# A nanobody against ribonuclease VapC

Target, ribonuclease VapC from Pseudomonadota: MTIFFDTNVLVYAQGPGIKGDKARQALTDGGVISVQVVNEFANVLRRKFRLEWNIVAAAVADVRELFDSIRPVDIETHEAAIALAEAHGFSFYDSLIVASALQAGCETLLTEDLQAGRRIDSLVVVNPFAADR

Starting nanobody (numbered sequentially, not by an antibody scheme): QVQLQESGGGLVQAGGSLRLSCAASGSIRGSILVGWYRQAPGKQREFVAISLGGVLEYAGSVKGRFTISRDNAKNTVYLQMNSLEPEDTAVYYCNVGRGLNQYWGQGTQVTVSA

Co-folded model of the target and the binder:
């Protein structure tokens, strides 16, 4: 099973409590992310947590080591994201994440966003933070 | 691997102050989460204070009396405890997150006498 991770899983993995624990557990076996996910992660660290750039760089480096490779975002991904946004009503950046996951051949997208259990072609959206079960 | 060592605990009278220190064996510069928890005898470990980057949170019972801080150059996390009450008596543990790992110290005893 190949898992694609949305940015919010990486962000929660930095935090405390049950959601932090669940995010870290989900990341233990690795999976796939894209450069878009890494960029969004750095932006959250900078904007929300107001971290200095040298600290952001260290935290990003730790996250990057969890993955053997990080997918680029190219024009084909961009075009696929536009189509997904039109078909499903997702935000454009959510559509980029979904497009990247589909192009990577992932079976599962882990995210707090989007409706859990939703299927988009071969991809199933799973919320690892859901309260029931 | 990061090892944490708490210090600064002890016996203090109600109304007094203590400053706890938590020394890390390695750099905590990349650690976004640092925190303090406590455990009183016969009770579960409970949240006291956390720093998540520049965002600070405190348990309601200590808000306004306790302050968490850190000094990355010294690889040290602090808890300043003012206006101590007997109900603050517990073993205090520091916590540091790094990557996918959570690290805990061995604890330092704080005892507040009436």
């Amino acid at each position: 099973m190949t898992i694609f991770f949305d940015t919010n899983v990486l962000v929660y993995a930095q935090g405390p409590g049950i959601k932090g624990d669940k995010a870290r557990q989900a990341l233990t076996d690795g999976g796939v992310i894209s450069v878009q996910v890494v960029n969004e992660f750095a932006n959250v660290l900078r904007r929300k947590f107001r971290l200095e750039w040298n600290i952001v760089a260290a935290a990003v480096a730790d996250v990057r080591e969890l993955f053997d490779s990080i997918r680029p975002v190219d024009i084909e991904t961009h075009e696929a994201a536009i189509a997904l946004a039109e078909a499903h009503g997702f935000s454009f950046y959510d559509s980029l994440i979904v497009a990247s996951a589909l192009q990577a051949g992932c079976e599962t997208l882990l995210t707090e966003d989007l409706q859990a259990g939703r299927r988009i072609d071969s991809l199933v959206v799973v919320n690892p933070f859901a309260a029931d079960r | 691997q990061v090892q944490l060592q708490e210090s600064g605990g002890g016996l203090v009278q109600a109304g007094g102050s203590l400053r706890l220190s938590c020394a890390a064996s390695g750099s905590i510069r990349g650690s976004i989460l640092v925190g303090w928890y406590r455990q009183a005898p016969g009770k579960q470990r409970e949240f006291v204070a956390i720093s998540l980057g520049g965002v600070l949170e405190y348990a309601g019972s200590v808000k306004g009396r306790f302050t968490i801080s850190r000094d990355n150059a010294k690889n040290t996390v602090y808890l300043q405890m003012n206006s101590l009450e007997p109900e603050d008596t517990a073993v205090y543990y520091c916590n540091v997150g790094r990557g996918l790992n959570q690290y805990w110290g061995q604890g330092t005893q704080v005892t507040v006498s009436a």

Every structure here is computed, and every binding outcome is inferred from those structures, not measured.

## The binder's loops near the target's Ile55 and Phe49

In round 1, Arg29→Tyr + Asn101→Arg leaves the binder's predicted stickiness about the same as that of the starting design, which remains the baseline. In CDR1, Arg29 only grazes the target's helical Asn54 and Ile55, whereas tyrosine hydrogen-bonds to the first and rests against the second. Position 101, in CDR3, stays clear of the target with either side chain. The tidier contact brings no evident gain.

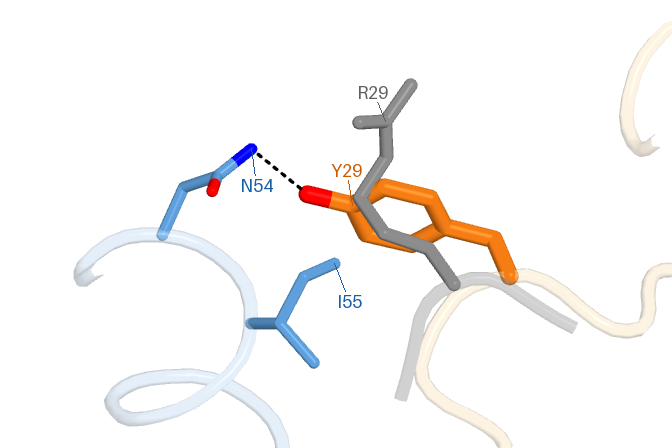
Arg29→Tyr beside the target's Asn54 and Ile55, with the old side chain gray, the new one orange and target residues blue. Only one of the repeated predictions is pictured each time, with dashes for its possible hydrogen bonds; the discussion ignores those that don't recur across predictions.

Grafting Arg29→Lys + Leu52→Lys onto the baseline in round 2 loosens its predicted grip. Lys29 lies along the target's Ile55, and Lys52, in CDR2, keeps leucine's contact with the target's Phe49. The target's Pro16, however, trades the binder's Leu33 and Ile50 for Tyr37 and Asn95. A charge may sit poorly where leucine met the aromatic ring.

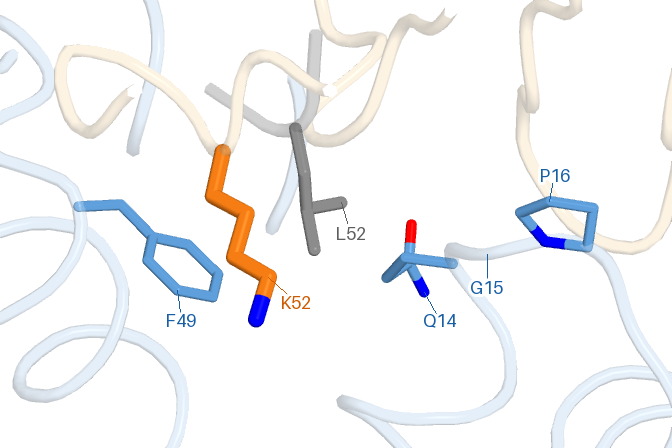
Leu52→Lys with the target's Gln14, Gly15, Pro16 and Phe49.

Round 3 compares Gly54→Leu + Leu100→Met with the baseline, and predicted binding is worse. Leu54 preserves glycine's backbone hydrogen bond to the target's Phe49 and also reaches Arg50. Met100, in CDR3, keeps the target's Arg24, Leu27 and Leu66 and adds Ala13. These contacts don't explain the loss, though CDR2 may need glycine's backbone freedom.

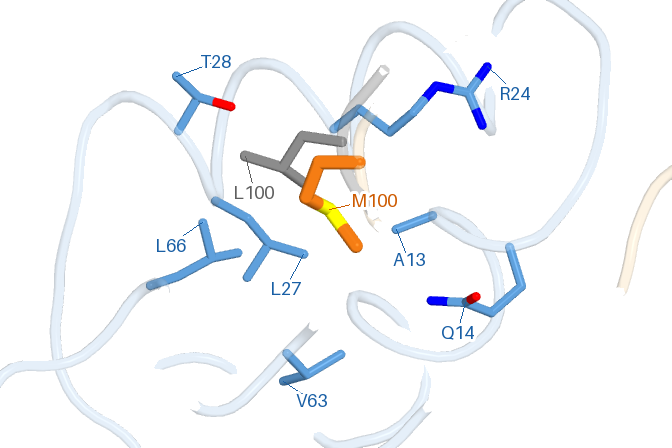
Leu100→Met among the target's Ala13, Arg24, Leu27 and Leu66.

## Around the target's Pro16 loop

The binder bearing Gly30→Asp + Leu33→Val, in round 4, is predicted to engage the target less tightly than the baseline. Gly30 skims the target's Ala58 and Ala59, while aspartate merely brushes Ile55, a nonpolar surface with little to offer a carboxylate. Val33 keeps leucine's contact with the target's Pro16 and adds Gly15, but the binder's Ile32 loses the target's Ala59.

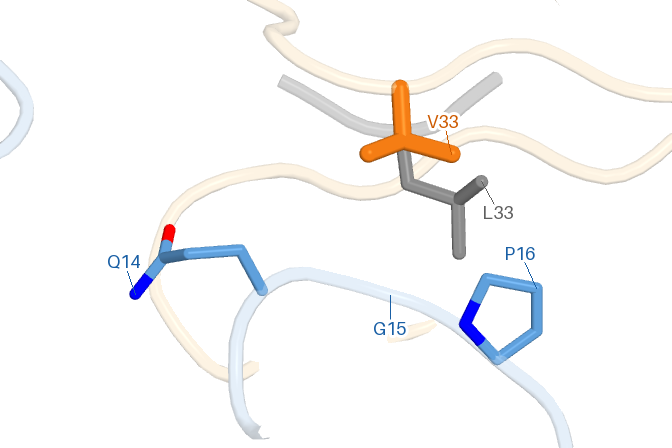
Leu33→Val beside the target's Gln14, Gly15 and Pro16.

In round 5, Leu33→Val + Leu52→Tyr makes the binder less sticky in the model. Tyr52 still meets the target's Phe49, but Val33 sits against the target's Gln14 and Gly15 instead of Pro16. The binder's Ile50 also leaves that proline as Tyr37 moves in. Both Val33 variants fall short, suggesting that leucine's longer reach suits this loop, although neither tests valine alone.

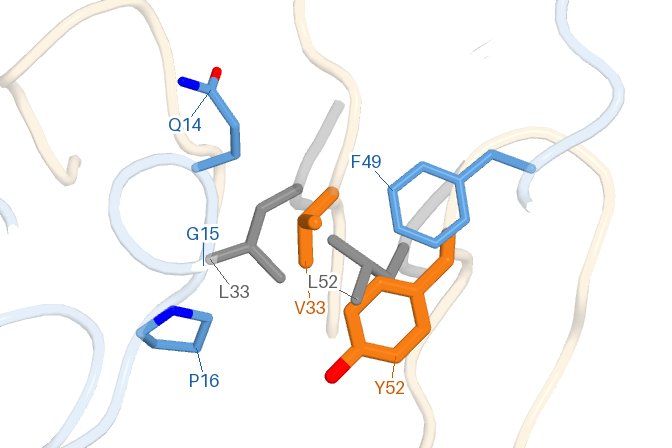
Leu33→Val + Leu52→Tyr with the target's Gln14, Gly15, Pro16 and Phe49.

## CDR2, CDR3 and the target surfaces they face

Adding Arg29→Lys + Gln102→Trp in round 6 greatly loosens the predicted grip. No reliable binding arrangement emerges, so the new contacts cannot be read. In the baseline, Gln102 of CDR3 lies against the target's Arg24. Since Lys29 still allowed a defined complex in round 2, the bulky indole is the likelier culprit.

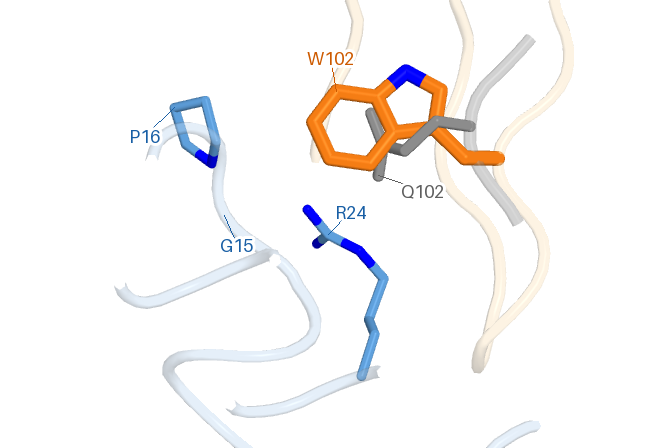
Gln102→Trp near the target's Gly15, Pro16 and Arg24.

The Ile50→His + Gly53→Arg variant of round 7 is predicted to bind far worse than the baseline, and its placement is uncertain. These CDR2 substitutions remove a nonpolar partner of the target's Pro16 and put a long, charged side chain where glycine just grazes the target's Phe49 and Leu51. Either could be disruptive.

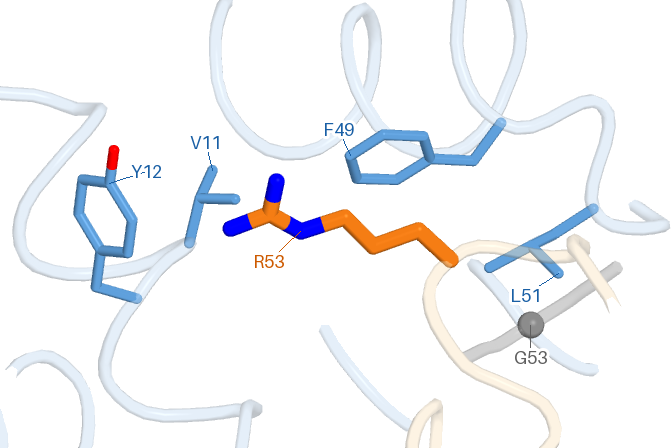
Gly53→Arg near the target's Val11, Tyr12, Phe49 and Leu51.

With Leu52→Glu + Arg98→Asn, the round 8 binder is expected to hold the target far less tightly. The model finds no convincing complex. A carboxylate is probably a poor replacement for leucine against the target's Phe49, and asparagine removes a positive charge from CDR3 where Arg98 lightly touches the target's Asp62.

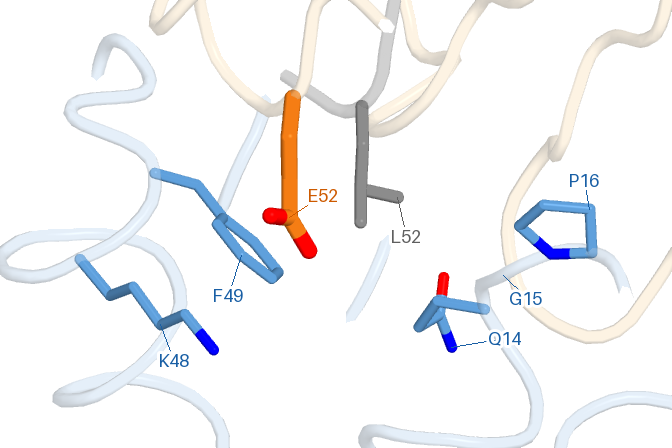
Leu52→Glu near the target's Gln14, Pro16, Lys48 and Phe49.

In round 9, Ile50→Val + Arg98→Thr lowers the binder's predicted stickiness. Valine retains isoleucine's contact with the target's Pro16, but threonine loses arginine's slight touch on the target's Asp62. Together with round 8, this suggests that a long, basic side chain is useful beside that acid, even without close contact.

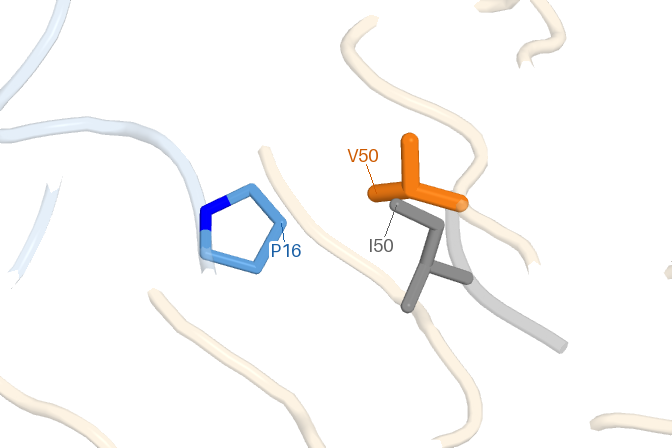
Ile50→Val against the target's Pro16.

Putting Gly53→Leu + Gly99→Met on the baseline in round 10 sharply weakens its modelled grip and leaves the docking unresolved. Gly53 grazes the target's Phe49 and Leu51, and Gly99 the target's Ala13 and Asp62. A light contact need not mean spare room, since glycine may be what lets a loop approach so closely.

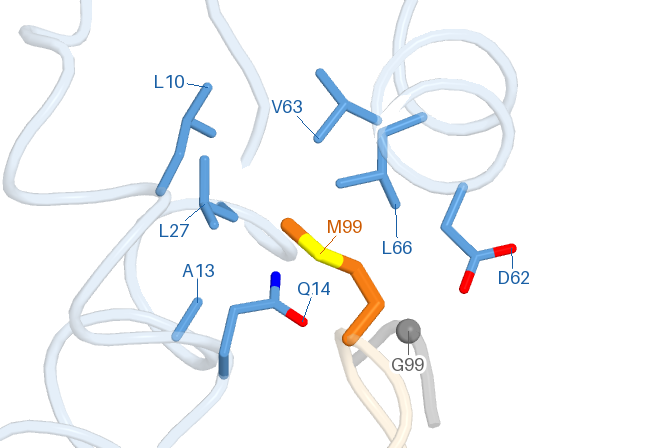
Gly99→Met among the target's Ala13, Gln14, Leu27, Asp62 and Leu66.

Round 11 sets Leu33→Thr + Gly54→Thr against the baseline, and computed binding is worse. Thr33 gives up the target's Pro16 and hydrogen-bonds to the backbone of its Gln14. Thr54 keeps the backbone bond to the target's Phe49 and adds contact with Arg50. As with Val33, the binder's Tyr37 moves against the proline, a rearrangement that has accompanied several losses.

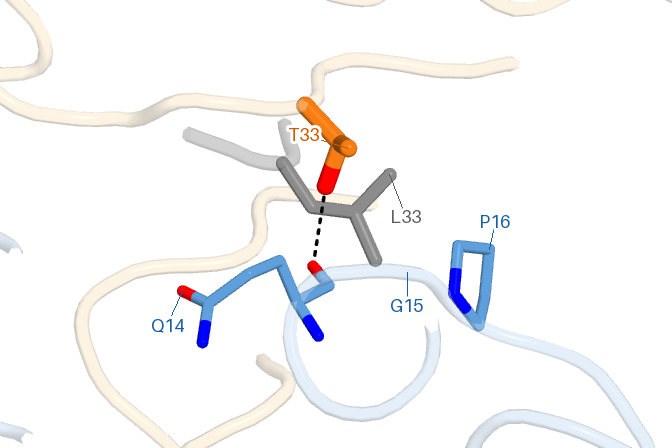
Leu33→Thr beside the target's Gln14, Gly15 and Pro16.

## CDR1 along the target's Asn54 and Ile55

The binder bearing Arg29→Tyr + Ser31→Leu, in round 12, is predicted to engage the target more tightly, and becomes the baseline. Replacing arginine's glancing contact, Tyr29 rests on the target's Ile55 and hydrogen-bonds to its Glu52. Neither serine nor leucine at 31 holds a contact.

The surrounding interface shifts too. The binder's Ile32 moves from the target's Leu45 and Ala59 to Ile55, and its Gly54 gains a backbone hydrogen bond to the target's Arg50. In CDR3, Arg98 reaches the target's Ala59, while Leu100 lets go of Leu27. Tyr29 gave no net gain with a different partner in round 1, so Leu31 may help indirectly by shaping CDR1.

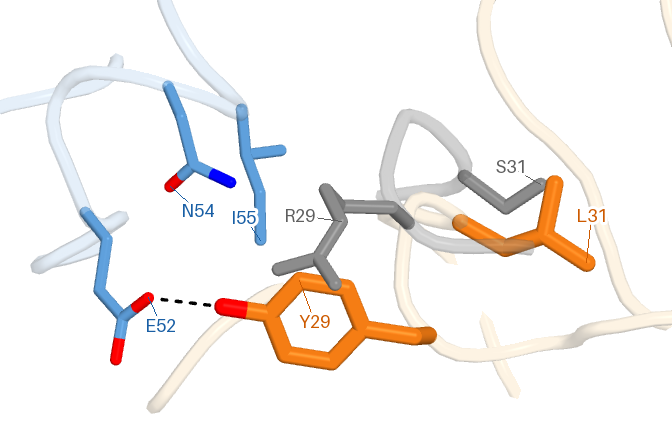
Arg29→Tyr + Ser31→Leu near the target's Glu52, Asn54 and Ile55.

In round 13, Gly30→Phe + Asn101→Arg makes the binder stickier by prediction, and both substitutions pass into the baseline. Where glycine only skimmed the target's Ile55, phenylalanine lays a broad ring against both Asn54 and Ile55. Arg101 turns asparagine's faint contact with the target's Asp62 into a salt bridge. Either could contribute. Arg101 made no such bridge in round 1, so its reach seems to depend on the CDR1 changes.

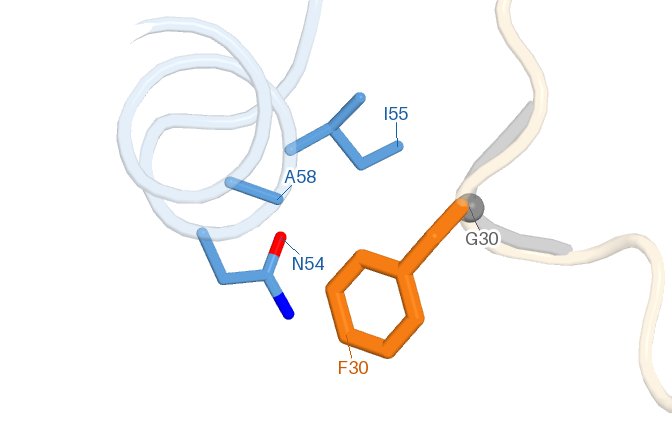
Gly30→Phe beside the target's Asn54, Ile55 and Ala58.

## The target's Leu66, Ile55 and Phe49 patches

Grafting Ile50→Ser + Leu100→Phe onto this baseline in round 14 leaves its predicted grip about unchanged, and neither is kept. Ser50 still touches the target's Pro16. Phe100 extends leucine's coverage of the target's Arg24 and Leu66 to Leu27 and Thr28. Meanwhile, the binder's Tyr37 bonds to the backbone of the target's Gly17, but Gly54 loses its bond to the target's Arg50. Gains and losses may simply cancel.

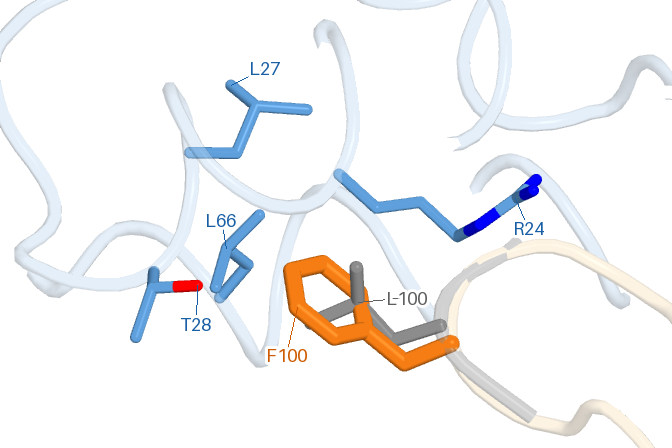
Leu100→Phe among the target's Arg24, Leu27, Thr28 and Leu66.

The Phe30→Val + Ile32→Ser variant of round 15 has far worse predicted binding than the baseline, with no dependable docking geometry. Phe30 had covered the target's Asn54 and Ile55, and Ile32 had nestled among its Gln14, Leu51 and Ile55. Shrinking both probably strips away much of CDR1's hydrophobic anchor.

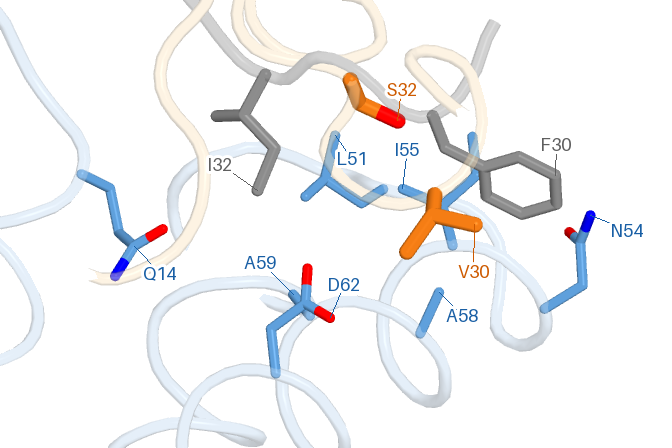
Phe30→Val + Ile32→Ser with the target's Gln14, Leu51, Asn54 and Ile55.

Carrying Gly53→Ser + Gly54→Arg, the round 16 binder is expected to engage far less tightly than the baseline, and cannot be placed with confidence. Gly53 had brushed the target's Phe49 and Leu51, while Gly54's backbone bonded to the target's Phe49 and Arg50. Every variant replacing either glycine has lost ground, consistent with a turn that needs their flexibility, though none was replaced alone.

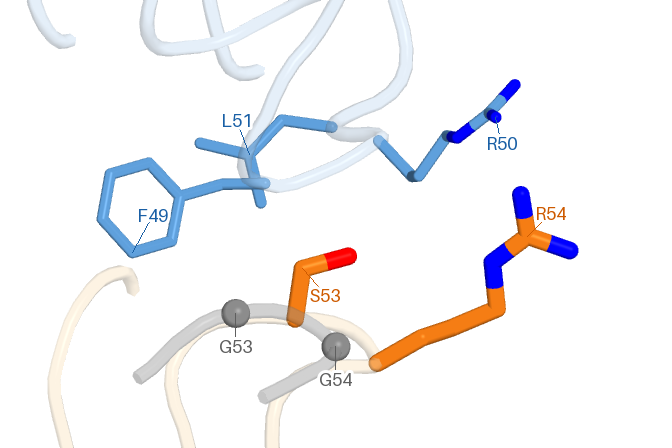
Gly53→Ser + Gly54→Arg beside the target's Phe49, Arg50 and Leu51.

In round 17, Tyr29→Gln + Leu100→Glu renders the binder less sticky in the prediction. Tyr29, which in this baseline hydrogen-bonds to the target's Asn54 and covers Ile55, gives way to a glutamine that hardly reaches Ile55. Glu100 stays against the target's Arg24 but loses Leu66. The opposite charges form no salt bridge, and both sites give up nonpolar contact.

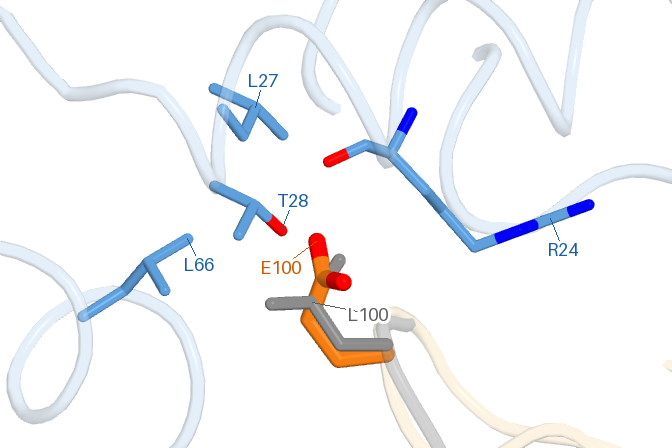
Leu100→Glu near the target's Arg24, Leu27, Thr28 and Leu66.

Introducing Tyr29→Trp + Leu52→Tyr in round 18 greatly loosens the predicted grip. Tryptophan keeps none of tyrosine's hold on the target's Asn54 and Ile55. Tyr52 retains the target's Phe49 but exchanges Gln14 and Gly15 for Pro16. The binder's Gly54 loses its backbone bonds, and its Val55 leaves the target's Phe49, suggesting that the larger rings push CDR2 out of register.

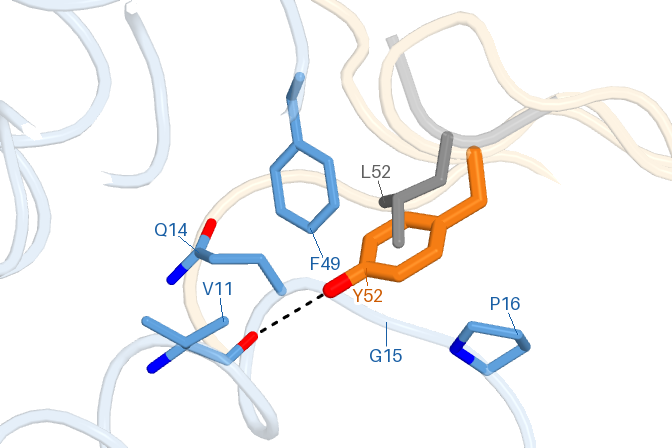
Leu52→Tyr with the target's Gln14, Gly15, Pro16 and Phe49.

## The whole interface

The best design is the round 13 baseline, carrying Arg29→Tyr + Gly30→Phe + Ser31→Leu + Asn101→Arg. It is predicted to bind far better than the starting nanobody, with a confidently modelled interface.

Final sequence: QVQLQESGGGLVQAGGSLRLSCAASGSIYFLILVGWYRQAPGKQREFVAISLGGVLEYAGSVKGRFTISRDNAKNTVYLQMNSLEPEDTAVYYCNVGRGLRQYWGQGTQVTVSA

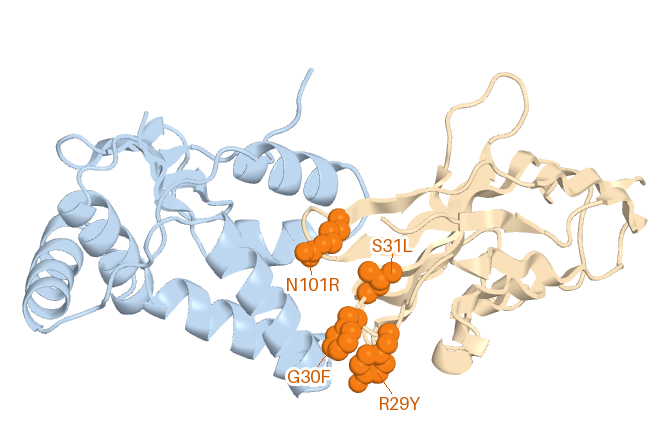
The final complex, with the target pale blue, the binder pale orange and side chains that differ from the start as orange spheres.

Because substitutions came in pairs, the preferences at single positions remain inferences. The predictions favor a hydrophobic CDR1 over the target's Ile55, with Tyr29 also bonding to the target's Asn54, Phe30 alongside and Ile32 reaching the target's Gln14 and Leu51. Leu31 accompanies this arrangement without a contact of its own. Leu33 suits the target's Pro16, while its other partner, the binder's Ile50, appears more negotiable.

In CDR2, they favor Leu52 and Val55 against the target's Phe49, and glycines at 53 and 54, the latter bonding through its backbone to the target's Phe49 and Arg50. In CDR3, Arg98 and Arg101 form salt bridges with the target's Asp62, and Gly99's backbone bonds to the target's Gln14. Position 100 calls for leucine, or perhaps phenylalanine, against the target's Arg24 and Leu66, with Gln102 also beside that arginine.

The predictions argue against side chains on the binder's Gly53, Gly54 and Gly99, charged or aromatic residues at 52, shorter residues at 32, 33 and 98, an acid at 30 or 100, and tryptophan at 29 or 102.